# Side-chain replacements in a nanobody against a Strongyloidea metalloendopeptidase

The target is a metalloendopeptidase from Strongyloidea, possibly a single domain of it: MWSPNQPIPYAIDPSLYYLTGLVNQAIQFWTQNTCLSFTNNPNAFNRLRIYKGDGCWSYVGKQPTWASQDVSIGDGCDTLGTVCHEIAHALGFYHT

The starting nanobody, numbered sequentially along the chain, is: EVQLVESGGGLVQAGGSLRLSCVASGITVEDAFLAWYRQPPGNERDWVATIFKSFLLYADSVKGRFTVSRDNAKNTLYLQMNSLEPEDTATYYCWDLDNRIWGQGTLVTVSS

Modelled complex:
């Protein structure tokens, strides 16, 4: 479970740099609508790795033993709603 | 089996209002990550809005005019469309993001 007292580390993989603006909008949505905060830190343990994979998906919730956990934004996933959805999975909101 | 069935489409004059329904089965609408998309004639599907728990997101083109809501007792998602413009003419689809299921769509035609 992600702590509200620590910024959630993330990094945008070079494969997804062309959507950096959209990813930033999705991060801003979660920052504005929750108590959570995020920090771009590609070297952090437990960071979200937001990259261009195959399809739209994310591991659900914090994976406490992983150096990074993938959030895939592939072809056809380039809407604010979809990016926010995959980040919601990573935050654990989705499966309650 | 997840199923989504849209209804409520029709012909409406510009400036008018229309409410679309999406009746769900196989999921609980209250807990689902659901979206409305629309496909204008001859074009690809465009994202309209997404709802999950108390979180609502809208495309810029519909903000202030469209509202998403749900009736958990009827397991139904709604799209209230106000101040309709001819550019809103499209087939509207309900989408379940996790199960990746589309509804069959309901046609909305906005005449000037």
């Amino acid at each position: 479970m992600w702590s509200p007292n620590q910024p959630i580390p993330y990094a945008i993989d070079p494969s997804l740099y062309y959507l950096t603006g959209l990813v930033n909008q999705a991060i801003q949505f979660w920052t504005q609508n929750t108590c959570l905060s995020f920090t771009n830190n590609p070297n952090a343990f437990n960071r979200l790795r937001i990259y261009k994979g195959d399809g739209c998906w994310s591991y659900v919730g914090k994976q406490p033993t992983w150096a990074s956990q993938d959030v895939s934004i592939g072809d056809g996933c380039d809407t604010l709603g979809t990016v926010c959805h995959e980040i919601a999975h990573a935050l654990g909101f989705y499966h309650t | 089996e997840v199923q989504l069935v849209e209804s409520g489409g029709g012909l409406v004059q510009a400036g008018g209002s229309l409410r679309l329904s999406c009746v769900a089965s196989g999921i609980t609408v209250e807990d689902a990550f659901l979206a409305w998309y629309r496909q204008p004639p001859g074009n690809e599907r465009d994202w309209v809005a997404t709802i999950f728990k108390s979180f609502l997101l809208y495309a810029d083109s519909v903000k202030g005019r469209f509202t998403v809501s749900r009736d958990n007792a009827k397991n139904t998602l709604y799209l209230q469309m106000n101040s309709l413009e001819p550019e809103d003419t499209a087939t509207y689809y309900c989408w379940d993001l996790d199960n990746r299921i589309w509804g069959q769509g309901t046609l909305v035609t906005v005449s000037s």

All structures and outcomes here are computed predictions, with no affinity measurements behind them.

## Trial 1: F33L and L56E

With F33L in CDR1 and L56E in CDR2, predicted affinity is lower than for the starting design, which remains the reference. The binder's F33 lies against target H85, A88 and Y94, while its L56 only grazes target F29. Leucine changes the shape of the first contact and glutamate puts charge near a hydrophobic ring, but the variant cannot be placed reliably enough to say which matters.

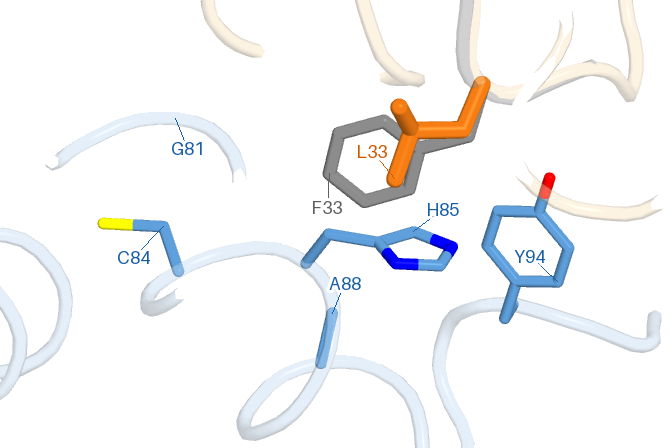
F33L laid onto the earlier pose near target H85, A88 and Y94, with the old side chain gray, the new one orange and target residues blue. Each close-up shows one of several predicted models, with close polar atoms joined by dashes; the text counts only contacts that most of the models share.

## Trial 2: F33Y and L97F

The calculation disfavors F33Y paired with L97F in CDR3. Both original side chains touch target H85, and both replacements are larger. Crowding around that histidine is plausible, though the new contacts are unresolved.

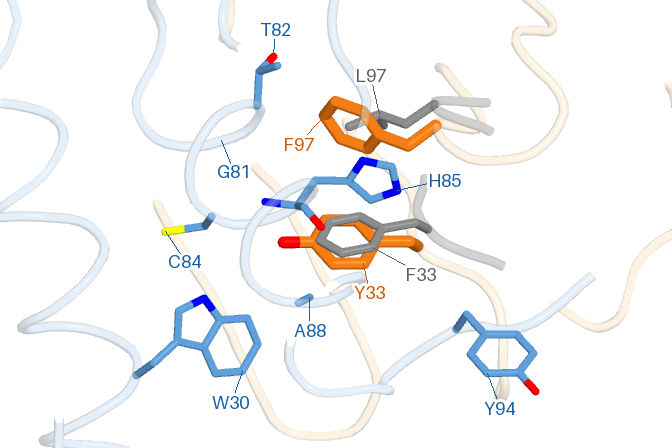
F33Y and L97F near target H85, A88 and Y94.

## Trial 3: F33K and L56F

F33K with L56F is less likely to bind, by the model. Lysine brings charge to the patch formed by target H85, A88 and Y94, and phenylalanine adds bulk near target F29. No dependable pose emerges to separate the two effects.

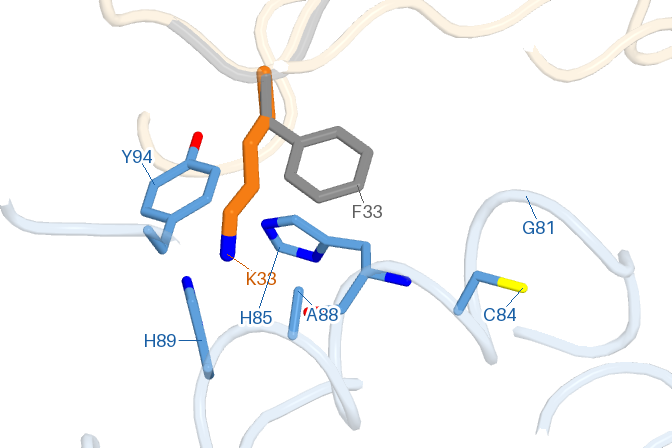
F33K laid onto the earlier pose near target H85, A88 and Y94.

## Trial 4: D31Y and L97M

D31Y in CDR1 and L97M raise predicted affinity, and this variant becomes the reference. Where the aspartate had no stable contact, Y31 brushes target H95 and T96. M97 keeps the leucine's contact with target H85, and its flexible, unbranched chain may settle better against the ring. These small differences do not clearly explain the gain.

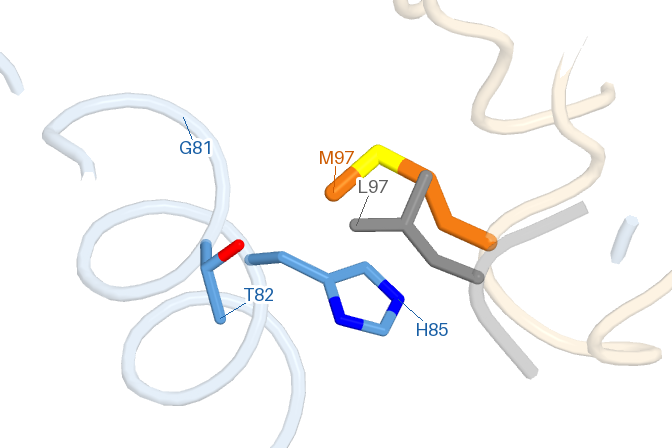
L97M beside target G81, T82 and H85.

## Trial 5: L57V and R100I

Predicted affinity is much lower with L57V in CDR2 and R100I in CDR3. In the reference, L57 sits against a hydrophobic patch of target F29, L80 and C84, and R100 hydrogen-bonds to the backbone of target C56. Valine has less reach, and isoleucine's side chain cannot donate a hydrogen bond. Either could account for the model's failure to settle on a pose.

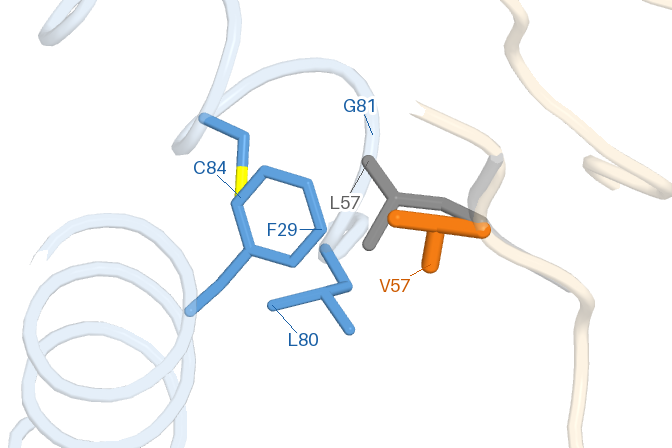
L57V laid onto the earlier pose near target F29, L80 and C84.

## Trial 6: T28A and R100F

T28A in CDR1 together with R100F is strongly disfavored by the calculation, and its placement is uncertain. The binder's T28 has no consistent target contact to lose. Suspicion therefore falls on position 100, where phenylalanine cannot reproduce arginine's bond to the target C56 backbone.

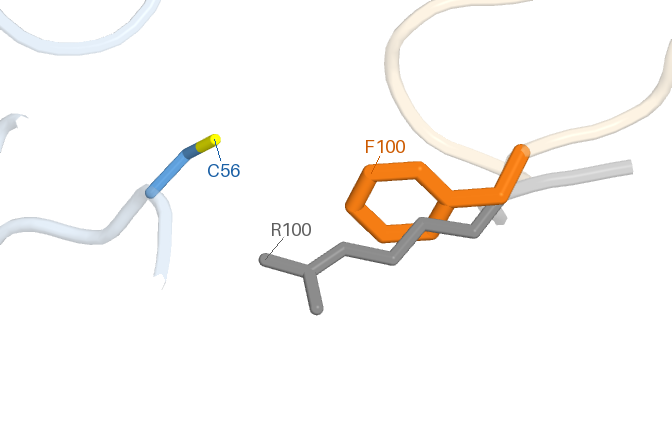
R100F near target C56.

## Trial 7: F55Y and D98N

The model makes F55Y in CDR2 with D98N in CDR3 far less likely to bind. The reference's F55 rests against target F29, W30 and N33, and its D98 hydrogen-bonds to target H85 and H89. Tyrosine adds a hydroxyl, while asparagine keeps roughly the aspartate's shape but loses its charge. Without a reliable pose, this pair alone cannot identify the cause.

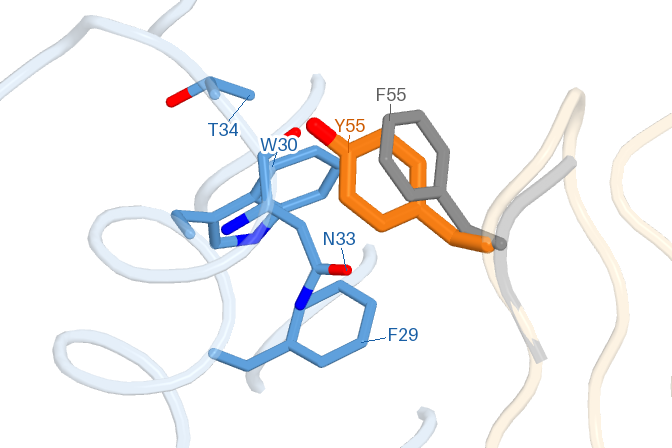
F55Y laid onto the earlier pose near target F29, W30 and N33.

## Trial 8: Y31S and F55L

Y31S and F55L lower predicted affinity sharply and leave the binding mode undefined. Y31 only skims target H95 and T96, whereas F55 makes substantial contact with target F29, W30 and N33. Losing the broad aromatic face at 55 seems the likelier cost.

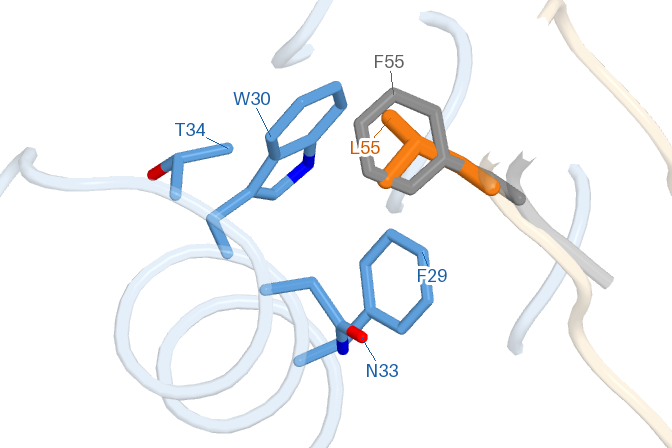
F55L near target F29, W30 and N33.

## Trial 9: M97I and D98S

The calculation heavily disfavors M97I with D98S and finds no convincing pose. Isoleucine puts a branched side chain where methionine meets target H85. Serine is shorter than aspartate and neutral, so it probably cannot engage both target H85 and H89.

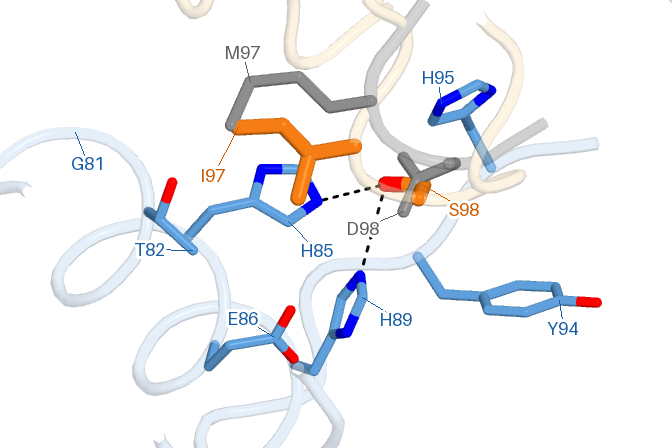
M97I and D98S near target H85 and H89.

## Trial 10: Y31D and F55Y

Predicted affinity is essentially unchanged by Y31D and F55Y, and the trial 4 design stays the reference. D31 makes the same glancing contact with target H95 and T96 as the tyrosine. Y55 retains target F29, W30 and N33 and adds T34. Unless the two effects cancel, both replacements are tolerated, which points toward D98N in trial 7 and suggests that Y31 contributes little.

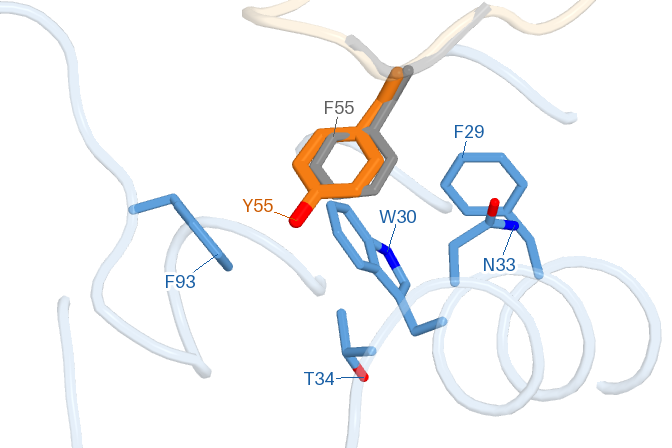
F55Y against target F29, W30, N33 and T34.

## Trial 11: L57M and D98K

L57M combined with D98K is much less likely to bind, by the model. Methionine keeps a hydrophobic side chain for target F29, L80 and C84. Lysine reverses the charge beside target H85 and H89 and cannot accept hydrogen bonds as aspartate does. That is the more drastic chemistry, but neither new side chain can be located with confidence.

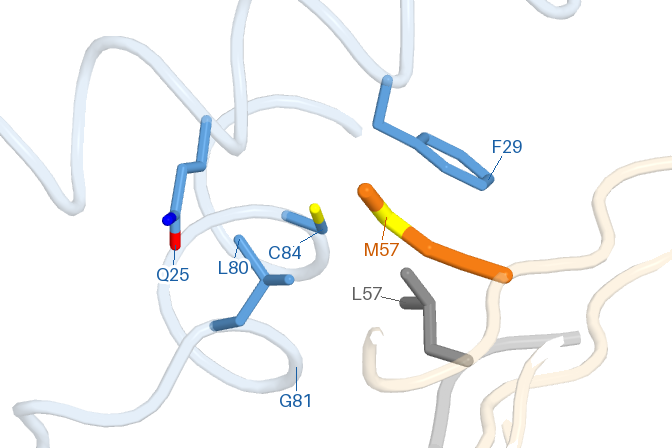
L57M near target F29, L80 and C84.

## Trial 12: L56G and D98N

For L56G with D98N, predicted affinity is far lower and the pose is unresolved. Glycine gives up only a marginal contact with target F29, though it may also loosen CDR2. Asparagine again removes the carboxylate facing target H85 and H89, the change this variant shares with trial 7.

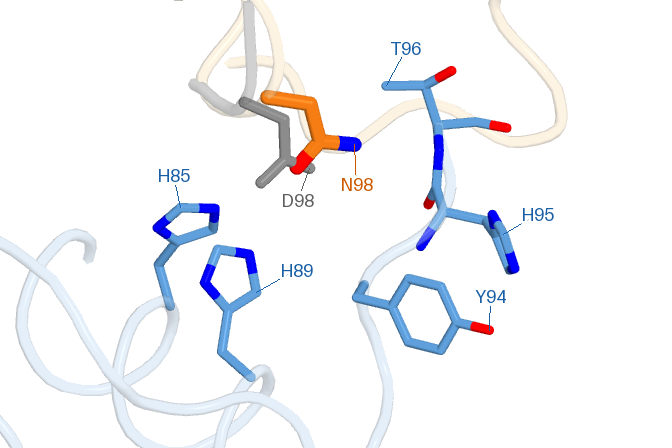
D98N laid onto the earlier pose near target H85 and H89.

## Trial 13: F33T and L57M

F33T and L57M are strongly disfavored by the calculation. In this reference, F33 contacts target H85, A88 and F93, and L57 contacts target F29, L80 and C84. Threonine is polar and branched near the backbone, and methionine may fit less snugly than leucine. The model offers no trustworthy arrangement to test either idea.

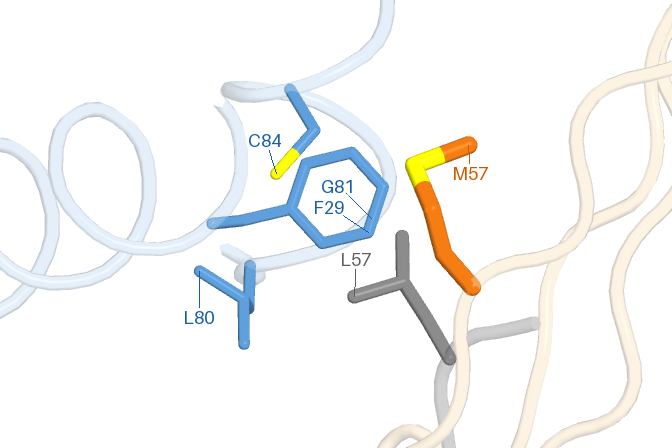
L57M beside target F29, L80, G81 and C84.

## Trial 14: F52I and F55W

F52I and F55W, both in CDR2, give higher predicted affinity and are carried into a new reference. F52 had no persistent contact in the outgoing reference, but I52 nestles against target W30, C84 and H85. W55 keeps target F29, W30 and N33 and extends to F93. The binder's T50 also gains target G81, while its F33 loses target A88. A compact aliphatic residue near a larger ring seems to cover this hydrophobic surface better, although the credit cannot be divided.

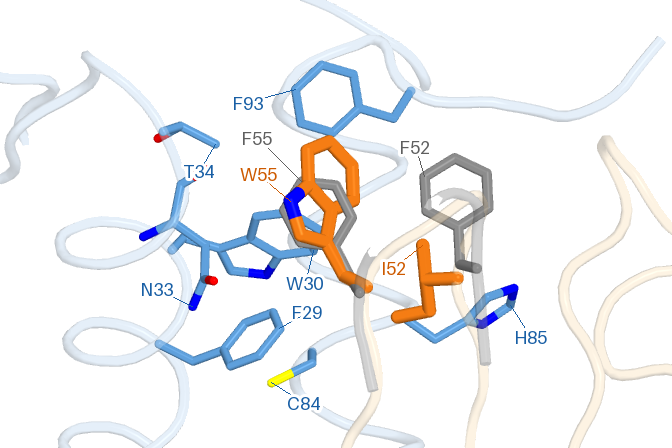
F52I and F55W among target F29, W30, C84, H85 and F93.

## Trial 15: D98W and R100I

With D98W and R100I, the model considers binding far less likely and loses a definite pose. D98 in this reference hydrogen-bonds to target H85, H89 and H95, and R100 to the target C56 backbone. Two largely nonpolar side chains probably cannot maintain these links, and tryptophan may also crowd the histidines.

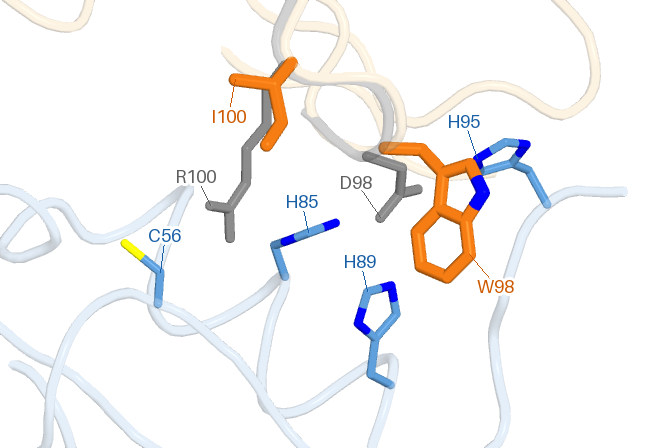
D98W and R100I laid onto the earlier pose near target C56, H85, H89 and H95.

## Trial 16: A32I and F33G

The calculation favors A32I with F33G in CDR1, and the pair joins the reference. A32's faint contact with target H95 gives way to an equally faint one between I32 and target Y94. G33 just skirts target H85 and Y94, where the phenylalanine lay against both and against F93.

The gains appear elsewhere in the binder: I52 reaches target Y94, K53 hydrogen-bonds to the target F93 backbone, and M97 meets target T82. Removing the ring may let these neighbors close in. Leucine, tyrosine, lysine and threonine at 33 would not have freed as much room, though they were also tried with different partners and before CDR2 changed.

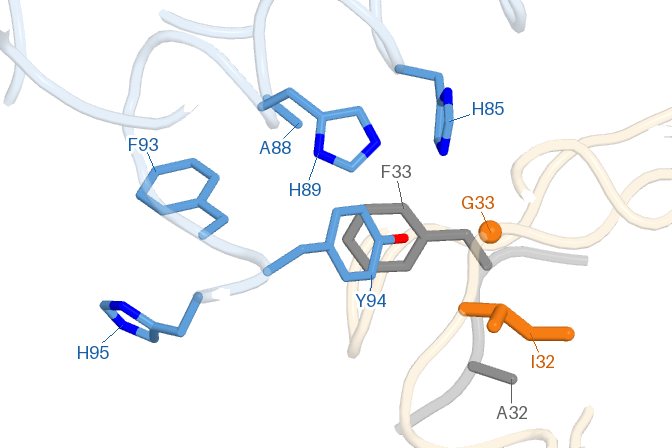
A32I and F33G near target H85, F93, Y94 and H95.

## Trial 17: I32A and D98N

I32A with D98N brings a large fall in predicted affinity, so the reference stands. Alanine gives up only a light touch on target Y94, while asparagine alters the hydrogen-bonding partner of target H85 and H89. The pose is again indeterminate, and the recurrence of D98N makes it the stronger suspect.

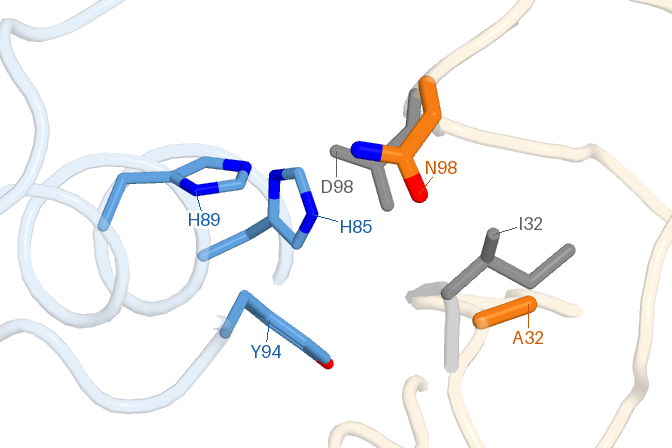
I32A and D98N laid onto the earlier pose near target H85, H89 and Y94.

## What the target wants from a binder

The best design is that of trial 16, carrying D31Y, A32I, F33G, F52I, F55W and L97M: EVQLVESGGGLVQAGGSLRLSCVASGITVEYIGLAWYRQPPGNERDWVATIIKSWLLYADSVKGRFTVSRDNAKNTLYLQMNSLEPEDTATYYCWDMDNRIWGQGTLVTVSS

Its predicted affinity is far higher than that of the starting nanobody, and its interface is modelled with moderate confidence.

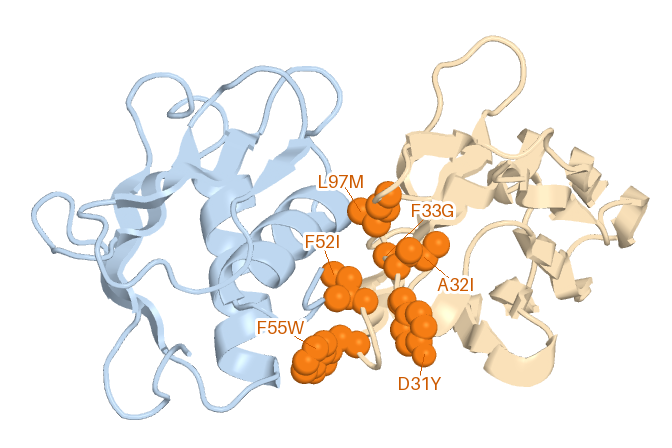
The final complex, with the target pale blue, the binder pale orange and side chains that differ from the start as orange spheres.

The predictions favor hydrophobic cover for the target's helices. The binder's I52 meets target W30, C84 and H85, and its L57 meets F29, L80 and C84. Position 55 suits an aromatic ring, with W55 spanning target F29, W30, N33 and F93 and hydrogen-bonding to the N33 backbone. Flexible M97 lies against target T82 and H85, while binder Y37, W47 and T50 together cover target T79 to G81. Glycine at 33, alongside I32, appears to leave room for this packing.

The favored polar contacts are binder D98 to target H85 and H89, R100 to the target C56 backbone, and K53 to the target F93–Y94 loop. The predictions argue most consistently against losing the carboxylate at 98, even to asparagine. They also discourage hydrophobic residues at 100, valine or methionine at 57, and leucine at 55. Every replacement was tested in a pair, so these single-position preferences remain inferences.